# Editing an antibody against a DUF2188 domain-containing protein

The surface we will look at belongs to a DUF2188 domain-containing protein. Our starting antibody Fv covered a pair of strands, the loop joining them and parts of nearby helices, a patch that mixed charged and hydrophobic side chains.

Here is the target: MSEADTVQTWLVERSYDDRGLVTLVYATPDGERYVRREVAMNVLRRSPATAAREIEADTLEPTPESERERYAAEADRVRENNAPDDEI

And here is the starting antibody: VH: EVQLVQSGAEVKKPGSSVKVSCKASGGTSSIRSISWVRQAPGQGLEWMGVIFSSVDYTNYAQKFQGRVTITADESTSTAYMELSSLRSEDTAVYYCARRDGSIPALAYWGQGTLVTVSS VL: NFMLTQPHSVSESPGKTVTISCTRSSGSIGRYYLQWYQQRPGSAPTTVIYEGSKRASGVPDRFSGSIDSSSNSASLTISGLKTEDEADYYCQSDGNNIFDRVFGGGTKLTVL

Predicted starting complex, target first:
């Protein structure tokens, strides 16, 4: 198996707090695996989030069971309304 | 609990500028993020813009782009909103408001500052 | 760009139930945070509902919020109306840029 395999993931959650830190969650289309990143708003202005990201499979975490259906549904919605490199 | 106290009412002539202050106190006295919302007499709420002081980020509603400047001074826990090229339709109560952490609602509001623009 | 449309006014008798609507003109209303604020005359707004259906601290459980995806609208429902509920009510949601906020036009609630 390739150690550099990547998986296409889709932005399924975006929130921010009063410090100006944005939490981005990217999940696999089946909602089974995800990654969470925290990014400052001024960084996102310079480098906007895209609808999809190619993520190394080893870095993805199992999605909590309670979130899998929701993440899968949201990944479908994002994919249906956006090209992968669309800024959102 | 956080409290936001604004500067007093102002009367301005068309074509001039106004600068309204908003001082945060209580709880964490950091201003963190401050939004500005105005309300003309008998009218609804209108969002103007926001500053996130920790990350030096500002964003303005398109309607006010080029006329509004929002700044912050963390040393005094004070945010400012400056609106230039004033017109009679800018007569309104101007509010500052802040979120509470990750909750998306504007939880804390200042008392409002009446700005009257009279010809 | 989008708008949030609310009825200009609603009225109902004490003890009854009223529902205030908020319709989003574009974008799915369920994709964005949605808040409800109460504003009494001469006062700043206060939060009633956040994230569509969650009550702010201290808000009685007779206030409730809901989202209806089929009509692309949100509702604030107030049961057991009291005269103190007489106020202006605003919905508020985010644009595609989650840092932009948009308010509805507001609804004056009269309790007869």

Every structure and outcome that follows was predicted by computer, and none was measured at the bench.

A script chose the edits, applying them to the best design so far, which I call the template. Binder residues carry HC or LC, for heavy or light chain, and all others belong to the target. Numbering runs sequentially along each chain.

## 1. LC G30R

We begin in CDR-L1, where LC Gly30 had no lasting contact with the target. The binder with LC G30R was predicted to be a hit comparable to the template, so the edit was not kept.

The arginine lay against target Arg77, and LC Tyr33 picked up Ser15. Repulsion between the two positive charges may have cancelled the added packing.

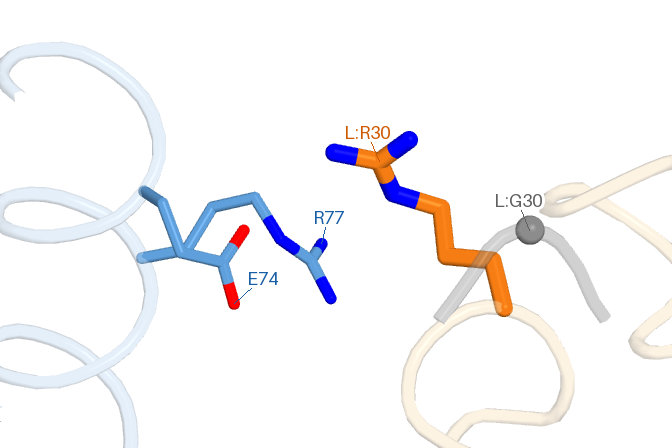
LC G30R is shown with target Glu74 and Arg77, with the old residue gray, the new one orange and target residues blue. Only one of the repeated predictions is pictured each time, with dashes for its possible hydrogen bonds; a bond that most other predictions lack is treated as absent in the text.

## 2. HC G101K and LC I98W/F99L

In CDR-H3, the backbone of HC Gly101 had hydrogen-bonded to Asp18. In CDR-L3, LC Ile98 had touched Arg14 and Tyr16, and LC Phe99 had covered Tyr16, Val22 and Met41. Together, these edits tended to leave modelled binding alone, and the template stayed.

HC Lys101 touched Asp18 without the hydrogen bonds, LC Trp98 met Arg14 and Ile88, and LC Leu99 retained only Met41. New contacts, including a bond from HC Ser54 to the Arg19 backbone, perhaps balanced the losses.

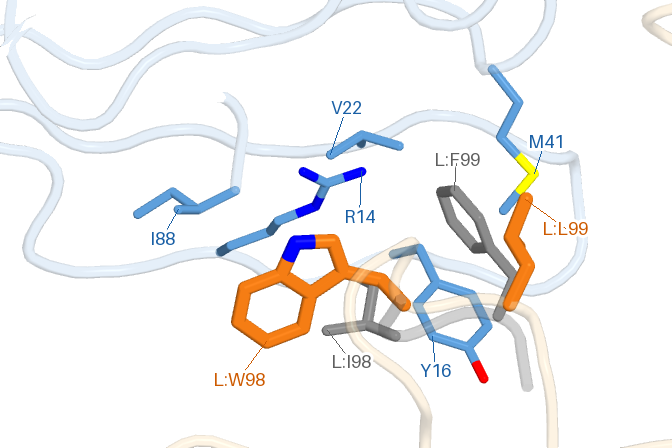
LC I98W/F99L is shown with target Arg14, Tyr16, Val22, Met41 and Ile88.

## 3. HC V55Y/D100K

HC Val55, in CDR-H2, had rested on Gly20 and Ala40, its backbone bonded to Asn42, while HC Asp100 only grazed Asp18. Predicted affinity after HC V55Y/D100K stood far below that of the template.

The variant could not be placed reliably, so its contacts were unknown. Tyrosine may have been too bulky, or the charge reversal may have disturbed CDR-H3.

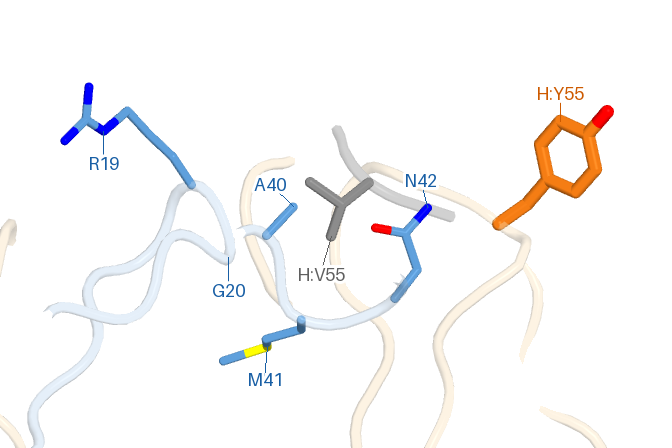
HC V55Y is overlaid on the template's pose, with target Arg19, Gly20, Ala40, Met41 and Asn42.

## 4. HC R32E

Now to CDR-H1, where HC Arg32 had lain against Asp18 and Arg19, forming a salt bridge with the aspartate. Carrying HC R32E, the binder was impaired in predicted binding relative to the template.

The glutamate put a negative charge beside Asp18, and HC Phe52 and HC Val55 lost Gly20. New hydrogen bonds appeared elsewhere, but exchanging attraction for repulsion probably outweighed them.

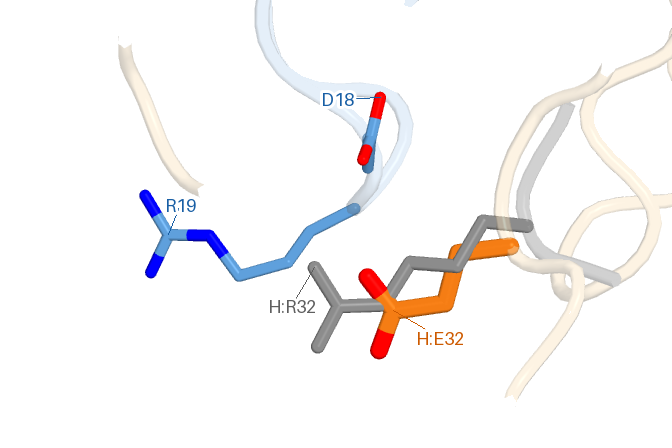
HC R32E is shown with target Asp18 and Arg19.

## 5. HC R32F/F52W/T58L

Alongside the HC Arg32 salt bridge, HC Phe52 had nestled among Tyr16, Asp18, Gly20 and Met41, and the HC Thr58 backbone had bonded to Arg45. The binder with these edits was computed to be a far weaker hit than the template.

No trustworthy arrangement emerged. Losing the charge and crowding the phenylalanine's site were plausible causes, but I cannot separate the edits.

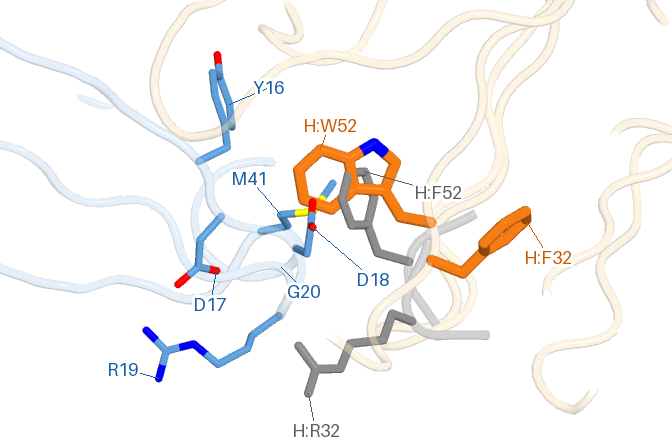
HC R32F/F52W is shown with target Tyr16, Asp18, Arg19, Gly20 and Met41.

## 6. HC S54A and LC G30R

HC Ser54 had only brushed Arg19, and LC Gly30 had no regular partner. Consider this pair of edits, which tended to leave predicted binding where it was. The starting design remained the template.

HC Ala54 still brushed Arg19, and LC Arg30 again met Arg77. The serine hydroxyl apparently contributed little here.

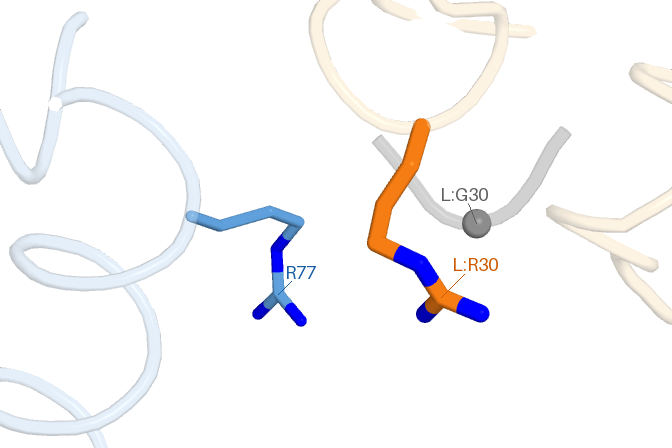
LC G30R is shown with target Arg77.

## 7. HC Y57R/T58I and LC F99L

HC Tyr57 had leaned on Met41 and Arg45, HC Thr58 had bonded to Arg45, and LC Phe99 had covered Tyr16, Val22 and Met41. Computed affinity after these edits stood far below the template's.

The complex was too uncertain to read. Since LC F99L had been tolerated in variant 2, I suspect the HC edits, particularly a positive charge introduced near Arg45.

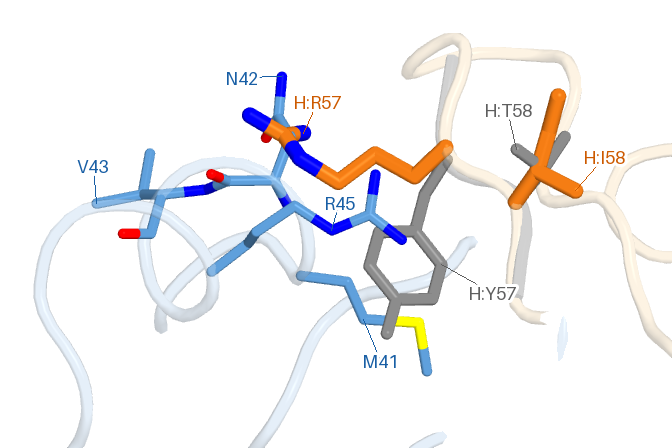
HC Y57R/T58I is overlaid on the template's pose, with target Met41, Asn42, Val43 and Arg45.

## 8. LC S28Y/F99P/D100N

Neither LC Ser28 nor LC Asp100 had a steady partner, whereas LC Phe99 sat on Tyr16, Val22 and Met41. Carrying these edits, the binder was improved in predicted binding, and it became the template.

LC Tyr28 reached Arg77, LC Pro99 kept Tyr16 and Met41, and LC Asn100 stayed clear of the target. HC Ser54, HC Tyr57 and LC Tyr33 also gained contacts. An aromatic ring against arginine may have helped, as may a proline-stiffened loop, but neither was tested alone.

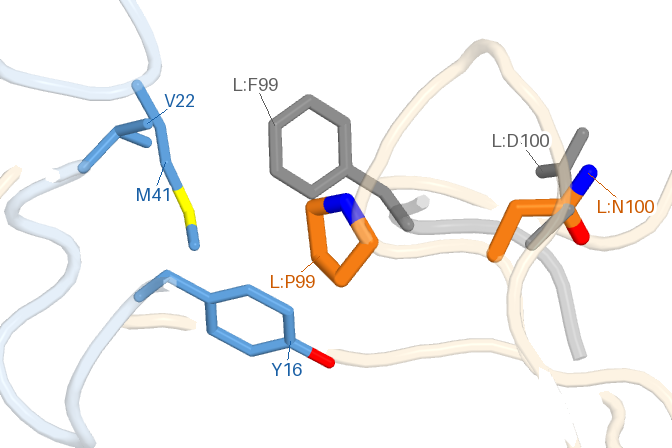
LC F99P/D100N is shown with target Tyr16, Val22 and Met41.

## 9. HC R99T and LC Y33F/D94R

HC Arg99 had stretched along Tyr16, Asp17 and Asp18, bonding to the Tyr16 backbone. LC Tyr33 had touched Ser15, and LC Asp94 had skimmed Tyr16. The binder with these edits was a far weaker predicted hit than the template.

Its position on the target was unresolved. Short, branched threonine may have packed poorly, or the LC charge reversal may have unsettled the loops.

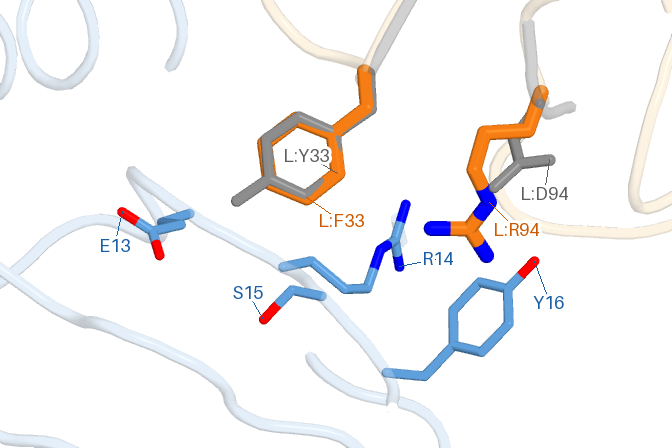
LC Y33F/D94R is overlaid on the template's pose, with target Glu13, Arg14, Ser15 and Tyr16.

## 10. HC Y57T/G101S

HC Tyr57 had covered Met41, Asn42 and Arg45, hydrogen-bonding to the last, and the HC Gly101 backbone had held Asp18. These edits tended to worsen modelled binding and were dropped.

HC Thr57 lost Asn42 and the bond to Arg45, HC Ser101 scarcely reached Asp18, and HC Arg99 stopped packing against Tyr16. Either edit could have been responsible.

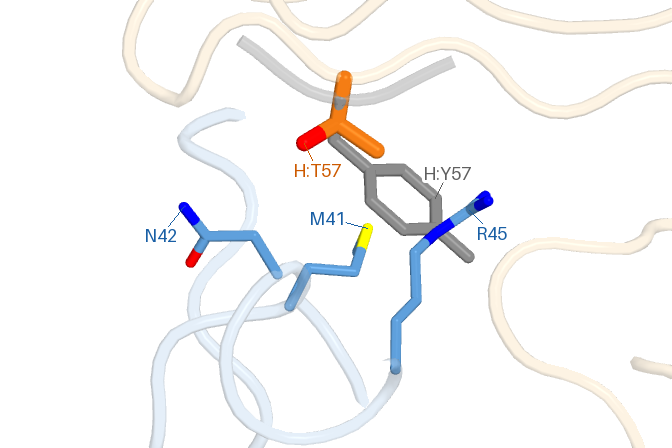
HC Y57T is shown with target Met41, Asn42 and Arg45.

## 11. HC R32E/V55N and LC Y28Q

HC Arg32 had paired with Asp18, HC Val55 had lightly touched Arg19, Gly20 and Asn42, and LC Tyr28 had rested on Arg77. Expected affinity after these edits stood far below that of the template.

There was no dependable structure to inspect. HC R32E had already hurt alone, so it probably contributed, with the other edits perhaps deepening the loss.

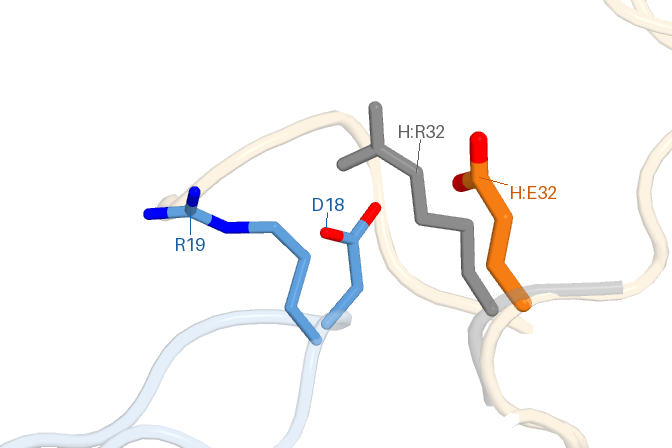
HC R32E is overlaid on the template's pose, with target Asp18 and Arg19.

## 12. LC Y33N

Back in CDR-L1, LC Tyr33 had lain against Ser15. Carrying LC Y33N, the binder was essentially unchanged in predicted binding, and the template kept its tyrosine.

The smaller asparagine hardly met Ser15, suggesting that this contact was worth little in that template.

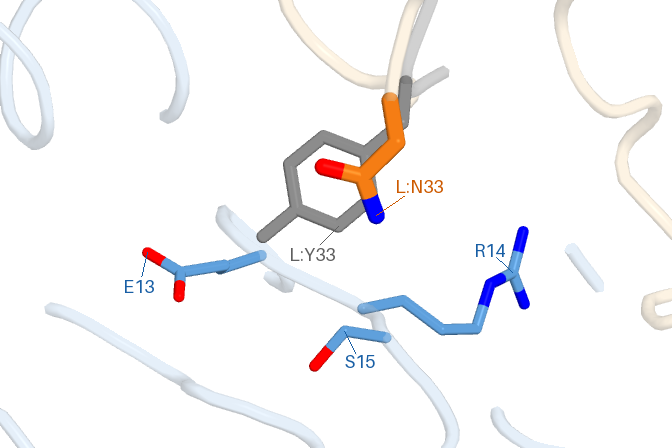
LC Y33N is shown with target Glu13, Arg14 and Ser15.

## 13. LC G30R/Y32K

LC Gly30 still lacked a partner, and LC Tyr32 had only grazed Arg14. The binder with LC G30R/Y32K was predicted to be a stronger hit and became the template.

This time LC Arg30 bonded to the Arg14 backbone. LC Lys32 lay against Ser15, while LC Tyr33 packed against Tyr16 and bonded to its backbone. Gripping this strand seemingly outweighed losing the LC Arg31 salt bridge to Glu74 and the HC Tyr57 contact with Asn42. Because LC G30R had been neutral earlier, any benefit from it probably depended on the lysine or the newer template.

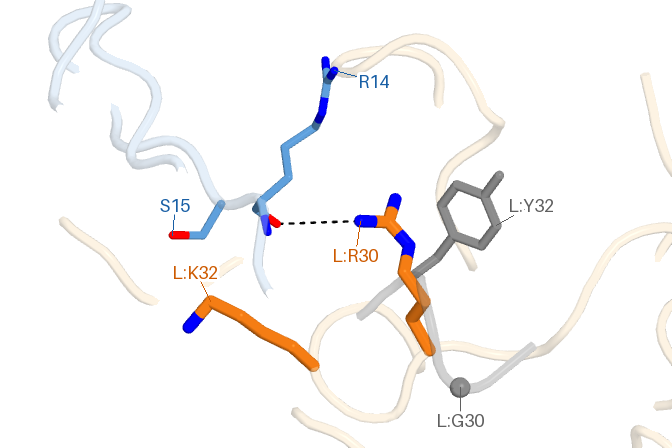
LC G30R/Y32K is shown with target Arg14 and Ser15.

## 14. HC R99M

HC Arg99 had contacted Tyr16, Asp17 and Asp18, with a hydrogen bond to the Tyr16 backbone. Consider HC R99M, which tended to improve computed binding and was carried forward.

Methionine gave up that bond but kept the packing. HC Ser33 gained a backbone-to-backbone bond with Asp18, and HC Val55 settled against Ala40. A long, flexible side chain apparently mattered more than charge here, which would also fit the result with threonine in variant 9.

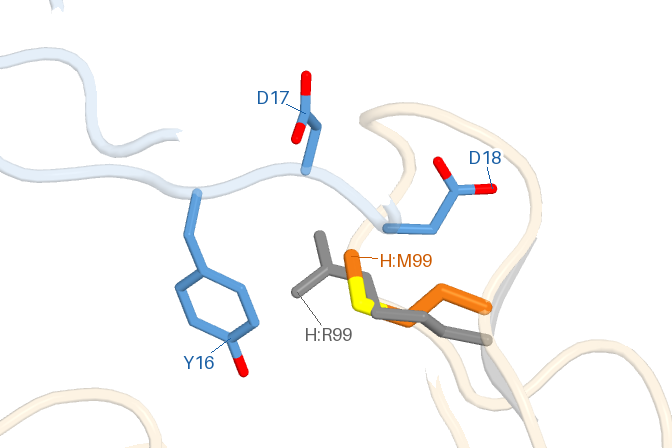
HC R99M is shown with target Tyr16, Asp17 and Asp18.

## 15. HC G101N

HC Gly101 had used its backbone to hydrogen-bond with Asp18. Predicted affinity after HC G101N stood about level with that of the template, so glycine stayed.

Asparagine preserved the same bonds, probably explaining the tolerance, since they needed no side-chain atoms from this position.

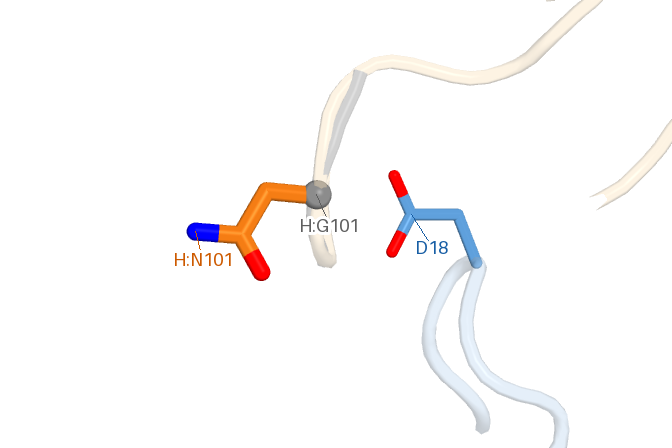
HC G101N is shown with target Asp18.

## 16. HC R32K/F52M and LC P99G

HC Arg32 had bridged to Asp18, HC Phe52 had touched Tyr16, Asp18, Gly20 and Met41, and LC Pro99 had sat on Tyr16 and Met41. Carrying these edits, the binder was impaired in modelled binding relative to the template.

HC Lys32 made no salt bridge, HC Met52 lost Asp18, and LC Gly99 only skimmed its partners. Hydrogen bonds to Arg14 and Tyr16 also disappeared. LC Ile98 gained Val22 and Met41, apparently too little to compensate.

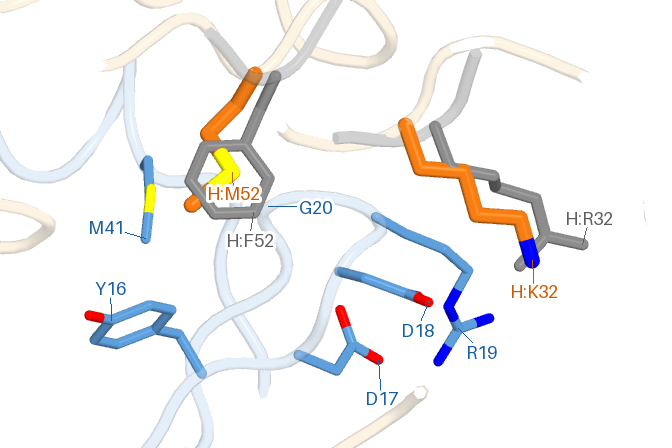
HC R32K/F52M is shown with target Tyr16, Asp18, Arg19, Gly20 and Met41.

## What the predictions favored

The best design was variant 14, which combined HC R99M with LC S28Y/G30R/Y32K/F99P/D100N and was predicted to bind far better than the start.

Here is its sequence: VH: EVQLVQSGAEVKKPGSSVKVSCKASGGTSSIRSISWVRQAPGQGLEWMGVIFSSVDYTNYAQKFQGRVTITADESTSTAYMELSSLRSEDTAVYYCARMDGSIPALAYWGQGTLVTVSS VL: NFMLTQPHSVSESPGKTVTISCTRSSGYIRRKYLQWYQQRPGSAPTTVIYEGSKRASGVPDRFSGSIDSSSNSASLTISGLKTEDEADYYCQSDGNNIPNRVFGGGTKLTVL

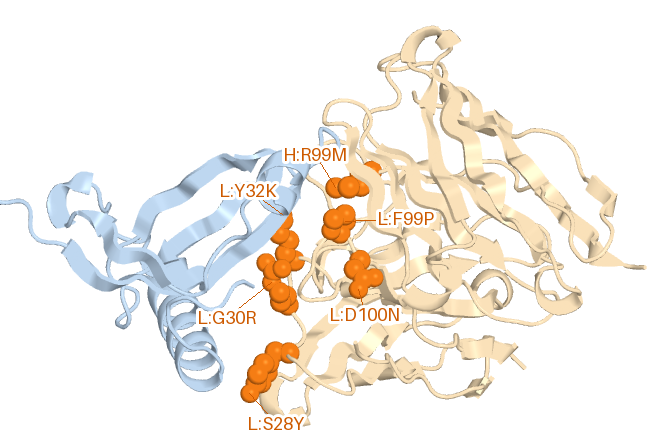
The whole final complex is shown with the target pale blue, the binder pale orange and side chains that differ from the start as orange spheres.

So what did this target want? At Asp18, the predictions favored salt bridges from HC Arg32 and HC Arg98, the latter never edited, supported by backbone bonds from HC Ser33 and HC Gly101. Around Tyr16 and Met41, they favored hydrophobic packing from HC Phe52, HC Met99, LC Ile98 and LC Pro99, with aromatic HC Tyr57 spanning Met41 and Arg45. They also favored long, basic LC Arg30 and LC Lys32 along Arg14 and Ser15, and LC Tyr28 against Arg77, although those gains came only in combinations.

The clearest thing to avoid was a negative charge at HC position 32. More tentatively, since these edits came in groups, the predictions argued against extra bulk at HC positions 52 and 55, arginine at HC 57 or LC 94, and short replacements at HC 57 and HC 99.